# Fitting a nanobody to a RelE/StbE family toxin

How does a binder cover hydrophobic side chains when charged ones crowd around them? That was the problem at this site on a type II toxin-antitoxin mRNA interferase toxin (RelE/StbE family) from the Parcubacteria group, where helices and a neighboring strand mixed isoleucine and phenylalanine with glutamate, lysine and arginine. All structures and binding effects here, however believable, were computed and not measured.

Target sequence: MKIFQSNKFERSLKKLPRHTIEKAIERIFLFEQNPFDRRLDTHKLHGKLKNLWSFSVIDRIRVLFEFDKSDVILLDIGDHDLYR

Starting nanobody (VHH): QVQLVESGGGLVQAGGSLRLSCAVSGRISSNTKMGWFRQAPGKEREFVAGIIWSLGITYVADSAKGRFTISRDNAKNSVYLQMDSLKPEDTALYYCAAQVASRYSIYNFGGPYEYWGQGTQVTVSS

Computed backbone of the complex, before any changes:
């Protein structure tokens, strides 16, 4: 599984506190091993974000992503603002 | 154009320590991830530890957490793996690897990695 990222993901990641960035990297490692590891609480989204997915980082912080066949594109990271 | 040369492997008693070095020829950009991997005979290559060069953020696999530390030296263009409390299970060929940013993410330490060293042997006797 190849993992790609958008420019938006990069910008959003770098705005987070260092502790949160460290946790995000840990969770991306888990995700790479198994996208549906129970610790990630991976969900498919509904409504205007249908066909997009998210997984948990810490607290209310999640990664927004999509599948591209067997590969993954990381789209954004954050809290409620992911849905804007 | 980027070459990686590992050194510092050898034979050590269980409970001992060893420091591996990875010398990088060429320029390390701010958008580079580096990793240490190991492969024991008959086993799959596995991730040990990684570092995001620009951020200095590290991650150590659960099997080595609390025992191994990854670090960098910008002046020497090098990455190190300090291995403490070594166990016979740590016996393996250890590889240094690097990925320079492209359309692939550098925030996933499992891969891909574009550049690999030839490895350095670590043997831990009981």

Numbering runs sequentially along each chain, with no antibody scheme. At the start, the binder's CDR2 lay against the target's helix around R18 to F29, while CDR3 reached from that helix to the strand at I3 to Q5. Each trial altered the best design so far, the incumbent.

## Trial 1: Position 34

The first replacement was M to F at position 34, a CDR1 residue with no steady target contact. Predicted binding stayed about level. F34 made no steady contact either, and the incumbent stood.

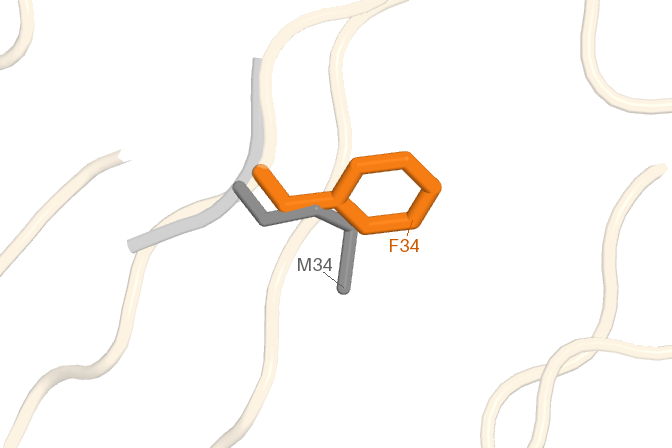
M to F at position 34, with no target residue near enough to draw; close-ups show old side chains in gray, new ones in orange and target residues in blue. The close-ups each come from a single predicted structure, whose polar contacts are dashed; the discussion ignores those that don't recur across predictions.

## Trial 2: Position 107

The binder's Y107, in CDR3, lay against the target's Q5, F9, E10, L13 and I25 and hydrogen-bonded to E10. Carrying Y to E at position 107, the binder was predicted to bind far worse than the incumbent. No reliable pose emerged. A carboxylate was probably a poor substitute for a ring among hydrophobic residues and beside an acid.

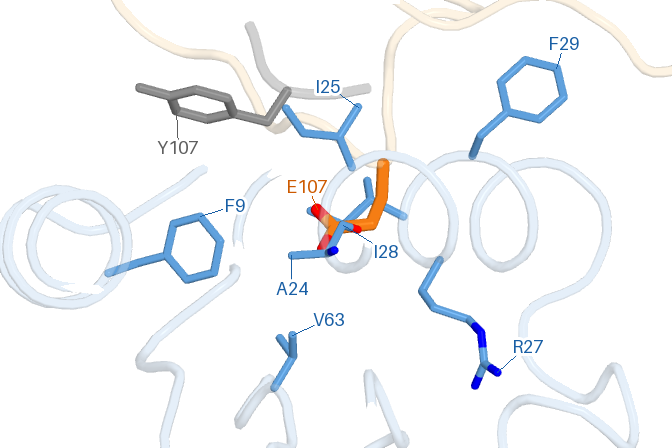
Y to E at position 107, overlaid on the earlier pose, with target residues including F9, I25, I28 and F29.

## Trial 3: Position 55

In CDR2, L55 hydrogen-bonded through its backbone to the target's R18. With L to D at position 55, the complex was expected to form more readily, and this became the incumbent.

D55 only grazed R18. Elsewhere, the binder's Y59 gained the target's I25 and N108 gained I28, while I57 loosened from E22 and I25, and Y107 lost its hydrogen bond to E10. An acid may have suited the nearby positive charge of the target's K14 and R18, though no salt bridge appeared.

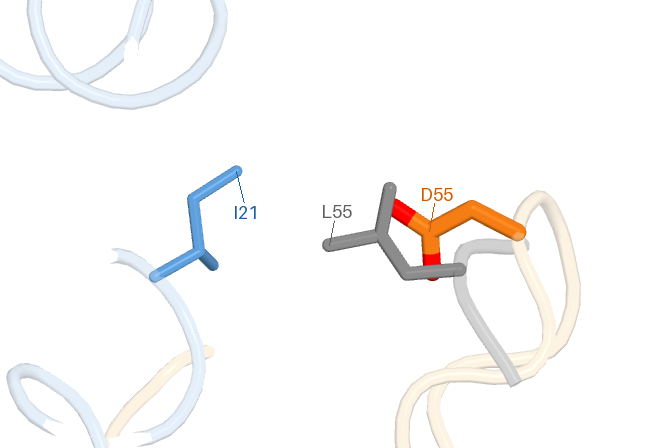
L to D at position 55, with the target's I21.

## Trial 4: Position 106

Next came I to Y at position 106, where the CDR3 isoleucine just brushed the target's Q5. The computed effect on binding pointed neither up nor down. Y106 hydrogen-bonded to the target's E10, but an exposed bond may gain little over bonding to water. The replacement was not kept.

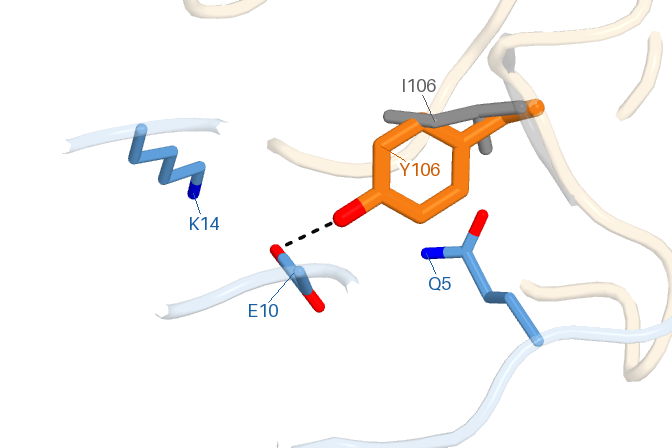
I to Y at position 106, with the target's Q5, E10 and K14.

## Trial 5: Position 57

The binder's I57, in CDR2, now made only light contact with the target's R18, I21, E22 and I25. With I to D at position 57, it was modelled as a far poorer binder than the incumbent. The complex could not be placed with confidence. Aspartate likely brought an unwelcome charge next to the isoleucines and E22.

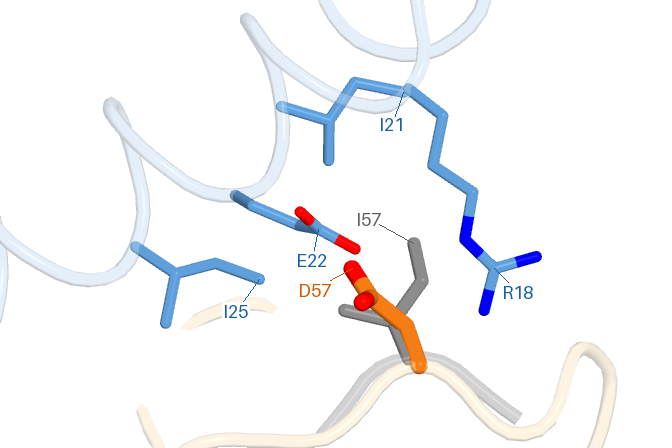
I to D at position 57, overlaid on the earlier pose, with the target's R18, I21, E22 and I25.

## Trial 6: Position 109

F109, in CDR3, rested against the target's I25. After F to Y at position 109, the complex was predicted to form far less readily, and no dependable arrangement was found. Only a hydroxyl had been added, which suggested a nonpolar spot with no room or partner for it.

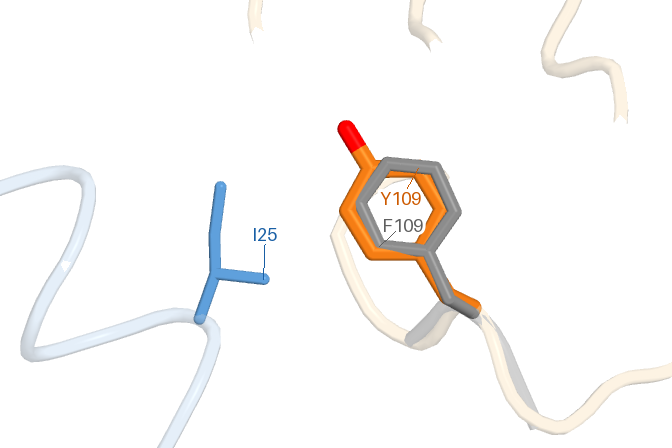
F to Y at position 109, with the target's I25.

## Trial 7: Positions 56 and 104

This trial paired G to L at position 56 with Y to W at position 104. G56 had skimmed the target's R18, and Y104 had covered its K2 and F4. Predicted binding was essentially unmoved, so neither was kept.

L56 made a backbone hydrogen bond to R18, and W104 retained the tyrosine's partners. The binder's D55 gained a salt bridge to the target's K14, while its D62 came near the like-charged E26. Gains and costs may have cancelled.

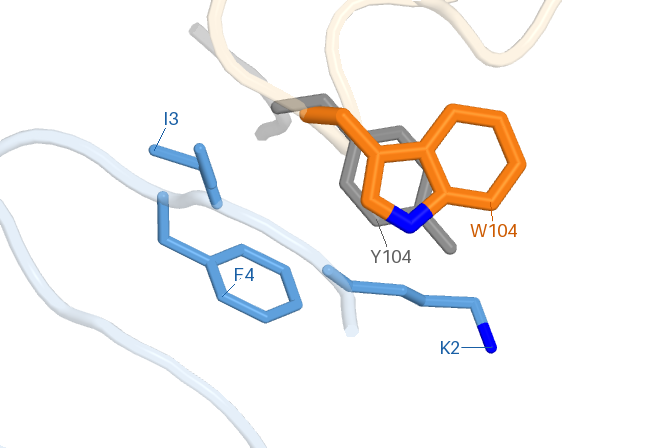
Y to W at position 104, with the target's K2, I3 and F4.

## Trial 8: Position 107

Y to E at position 107 was tried on the current incumbent, whose tyrosine touched the target's Q5, L13 and I25. The binder carrying it was expected to bind far worse, again without a trustworthy pose. Since this Y107 had no hydrogen bond to E10, losing the ring's packing and introducing a charge seemed the likelier causes.

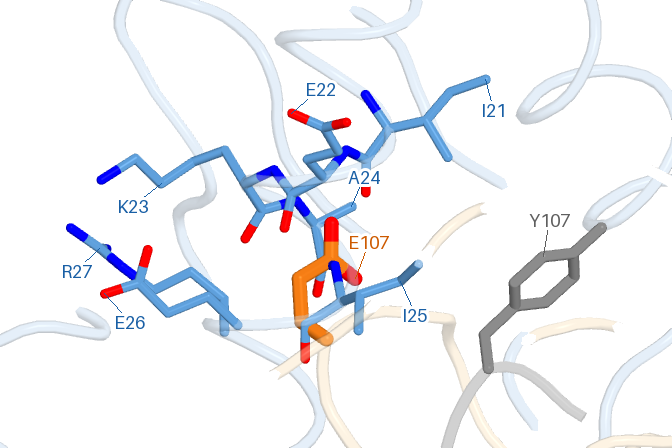
Y to E at position 107, overlaid on the earlier pose, with target residues I21 through R27.

## Trial 9: Position 57

I57 still sat loosely by the target's R18, I21, E22 and I25. Given I to L at position 57, the complex was computed to form more readily, making this the incumbent. L57 settled against R18, I21 and I25. Leucine is just as hydrophobic but branches farther from the backbone, which probably fitted the helix surface better.

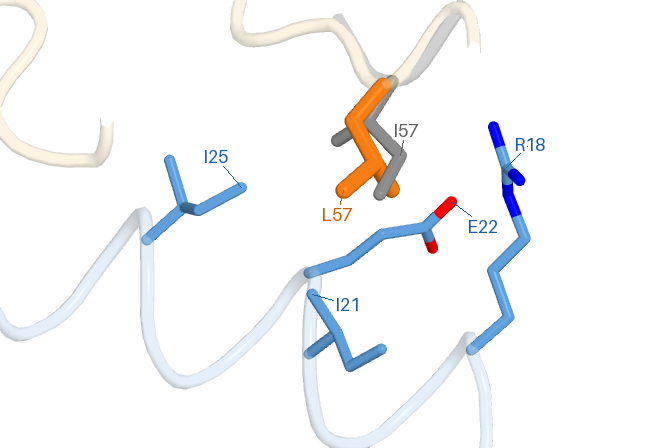
I to L at position 57, with the target's R18, I21, E22 and I25.

## Trial 10: Positions 104 and 107

The replacements were Y to N at position 104 and Y to H at position 107. Y104 had contacted the target's K2 and F4, and Y107 its Q5, F9, L13 and I25. Predicted binding went down.

N104 kept F4 and bonded to Q5's backbone; H107 kept L13 and I25 and hydrogen-bonded to Q5. The binder's R103 traded F4 for a backbone bond to Q5 and a salt bridge to E10, L57 left R18, and S105 lost its backbone bond to I3. The new polar contacts apparently did not repay the losses, though neither replacement could be blamed alone.

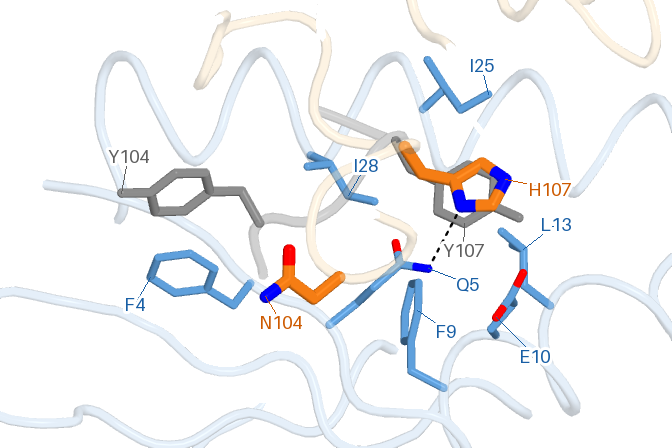
Y to H at position 107 and Y to N at position 104, with target residues including F4, Q5, F9, L13 and I25.

## Trial 11: Position 55

In the incumbent, D55 made a backbone hydrogen bond to the target's R18. With D to W at position 55, the binder was predicted to bind far worse.

W55 lay against the target's K14 and I21 instead. In CDR3, S105 gained F4 and Y107 regained E10, while R103 lost F4 and N108 lost I28. As aspartate had also outdone leucine, this position seemed to prefer a small acid to hydrophobic bulk.

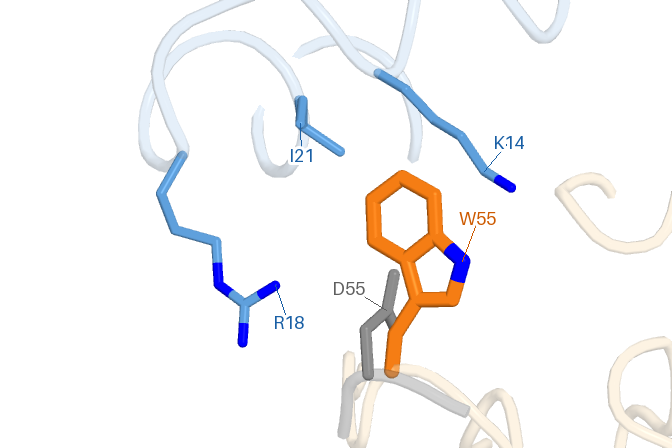
D to W at position 55, with the target's K14, R18 and I21.

## Trial 12: Positions 106 and 108

I to N at position 106 came together with N to M at position 108. I106 had grazed the target's Q5, and N108, also in CDR3, had touched I3, I28 and E32. The modelled complex formed far less readily.

N106 still grazed Q5, M108 kept I3 and E32 but lost I28, and the backbones of the binder's G110 and G111 bonded to E32. These contacts did not explain so large a drop, and the two replacements could not be separated.

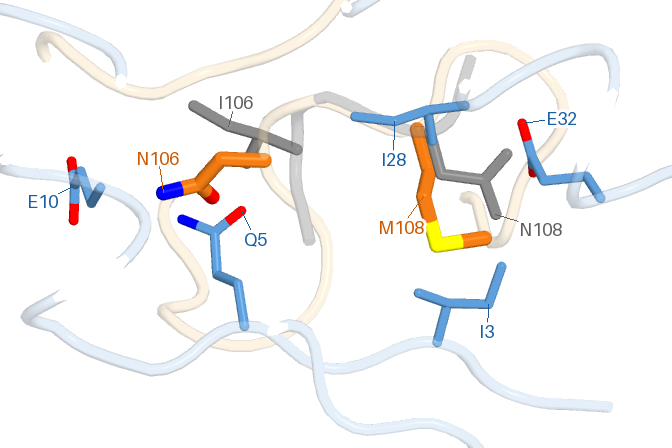
N to M at position 108 and I to N at position 106, with the target's I3, Q5, E10, I28 and E32.

## Trial 13: Position 57

Here the replacement was L to Y at position 57, where leucine met the target's R18, I21 and I25. The predicted direction for binding was downward. Y57 kept those partners and added E22, so a wider footprint was not enough. With the isoleucine and aspartate results, this suggested a preference for a well-fitted, medium-sized aliphatic side chain.

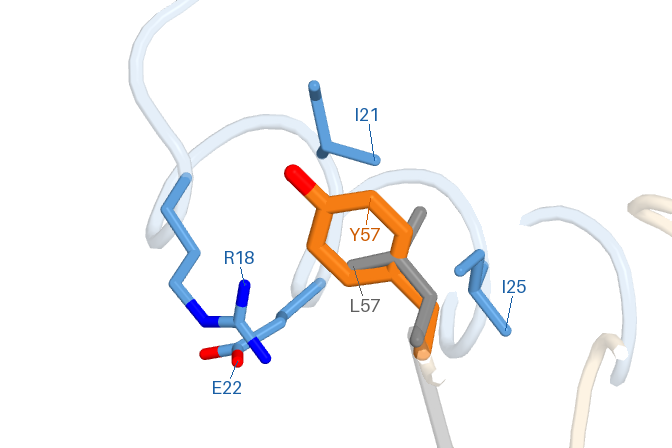
L to Y at position 57, with the target's R18, I21, E22 and I25.

## Trial 14: Position 108

N108 sat against the target's I3, I28 and E32. Carrying N to A at position 108, the binder was expected to bind better, and it took over as incumbent.

A108 touched only I3, while the backbones of the binder's F109, G110 and G111 hydrogen-bonded to E32. The small side chain may have let the loop settle there without burying an amide. The glycine bonds had also appeared with M108, so they were unlikely to be the whole explanation.

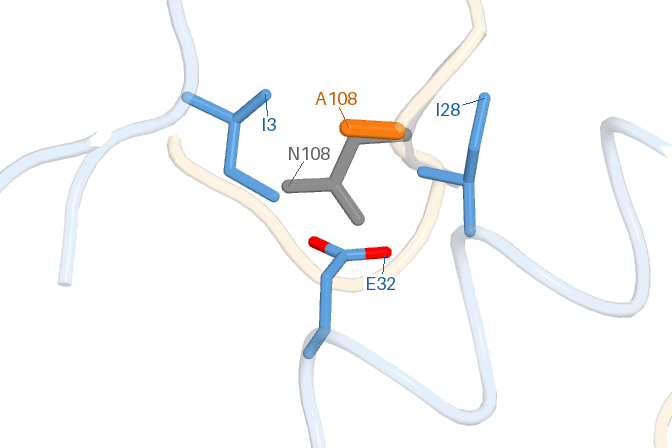
N to A at position 108, with the target's I3, I28 and E32.

## Trial 15: Position 105

S105, in CDR3, paired backbone to backbone with the target's I3, touched I3 and Q5, and hydrogen-bonded to Q5. After S to Y at position 105, the complex was predicted to form far less readily.

Y105 kept the backbone pairing and reached I3, F4, Q5, F9, L13, I28 and L74, but lost the hydrogen bond to Q5. The binder's Y107 also left Q5, and D62 approached the target's E26. The ring probably crowded a space suited to serine.

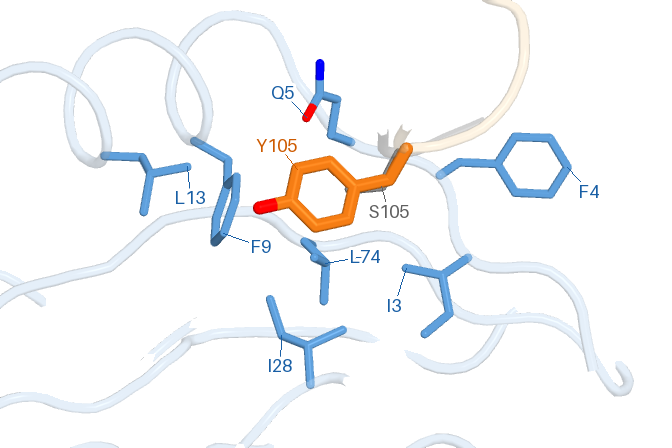
S to Y at position 105, with the target's I3, F4, Q5, F9, L13, I28 and L74.

## Trial 16: Position 114

E to D at position 114 shortened a CDR3 acid that had no lasting target contact. Computed binding showed no real shift. D114 stayed clear of the target too, and the incumbent remained.

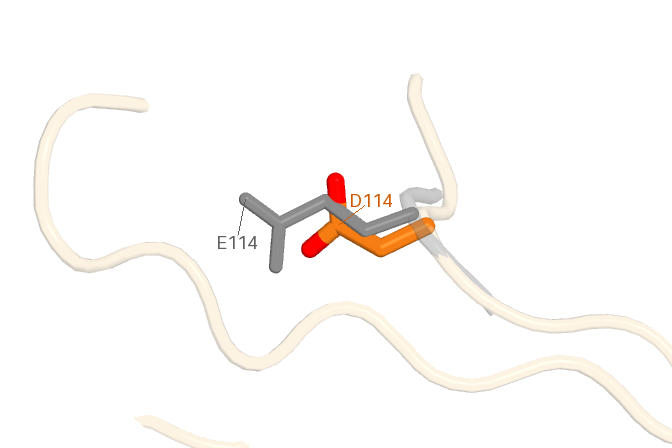
E to D at position 114, with no target residue near enough to draw.

## Trial 17: Positions 34 and 58

M to F at position 34 was combined with T to S at position 58, in CDR2. Neither old residue steadily touched the target. With both replacements, the binder was predicted to bind better and became the incumbent.

Neither new residue made steady contact, so any effect was presumably indirect, perhaps on loop shape. F34 alone had been neutral in an earlier design, but S58 was never tried alone, so the credit stayed with the pair.

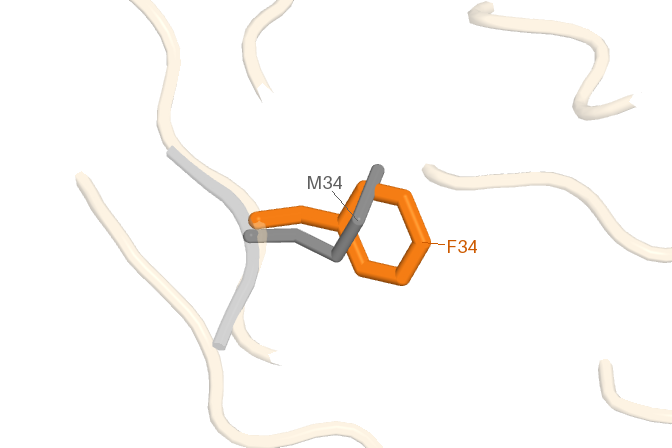
M to F at position 34, with no target residue within drawing range.

## Trial 18: Positions 59 and 109

This trial joined Y to D at position 59 with F to Y at position 109. Y59, in CDR2, had covered the target's I25, E26 and F29; F109 had touched I25 and bonded through its backbone to E32. The complex was expected to form far less readily, and its pose was uncertain. Y109 alone had caused a similar drop, so the cost of D59 remained unknown, although an acid beside E26 looked unfavorable.

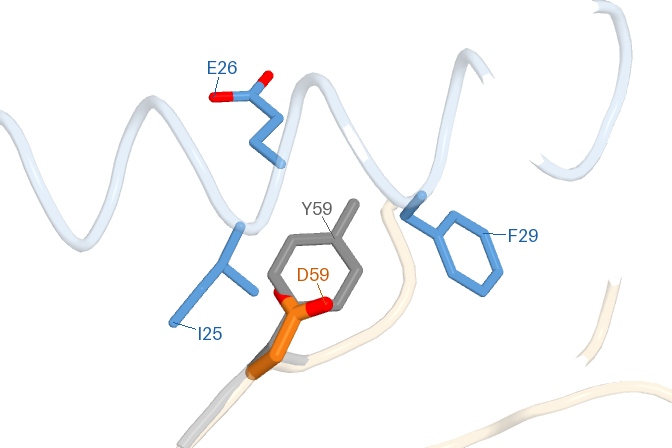
Y to D at position 59, overlaid on the earlier pose, with the target's I25, E26 and F29.

## Trial 19: Position 109

F109, with its ring on the target's I25 and its backbone bonded to E32, underwent F to N at position 109. Predicted binding fell steeply. N109 kept the backbone bond but lost I25, while the binder's S105 gained the target's F4. Together with the tyrosine result, this pointed to a need for a fully nonpolar side chain.

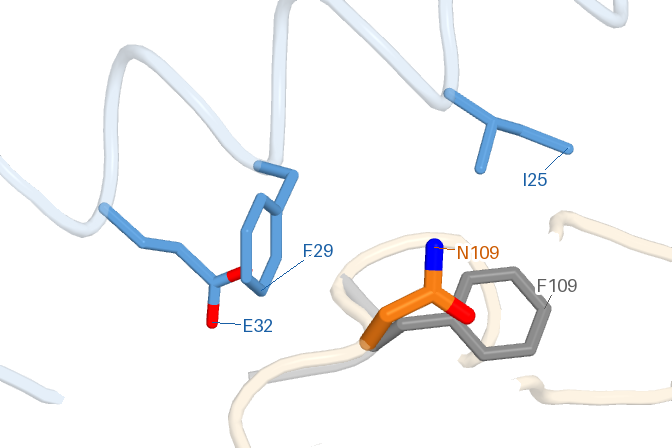
F to N at position 109, with the target's I25, F29 and E32.

## What the predictions favor

The best design came from trial 17 and carried F34, D55, L57, S58 and A108. It had a confidently modelled interface and was predicted to bind far better than the start.

Final sequence: QVQLVESGGGLVQAGGSLRLSCAVSGRISSNTKFGWFRQAPGKEREFVAGIIWSDGLSYVADSAKGRFTISRDNAKNSVYLQMDSLKPEDTALYYCAAQVASRYSIYAFGGPYEYWGQGTQVTVSS

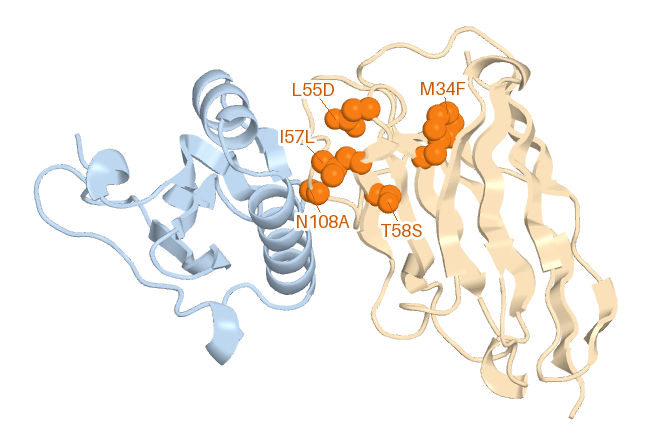
The final complex, with the target in pale blue, the binder in pale orange and side chains that differ from the start as orange spheres.

The predictions favored close-fitting hydrophobic cover around the target's I25, supplied by the binder's L57, Y59, Y107 and F109. Leucine did best at 57, tyrosine at 107 and phenylalanine at 109. The binder's Y59 and framework F47 also covered the target's F29, and R103 and Y104 covered F4, although these roles were not tested singly.

Around that core, the models preferred small side chains: S105 where the binder paired with the target's strand, A108 beside the backbone bonds to the target's E32, and D55 near its K14 and R18. They argued against acids at binder positions 57 and 107, polar groups at 109, and large rings at 55, 57 and 105. Extra contacts alone were no guarantee of better predicted binding.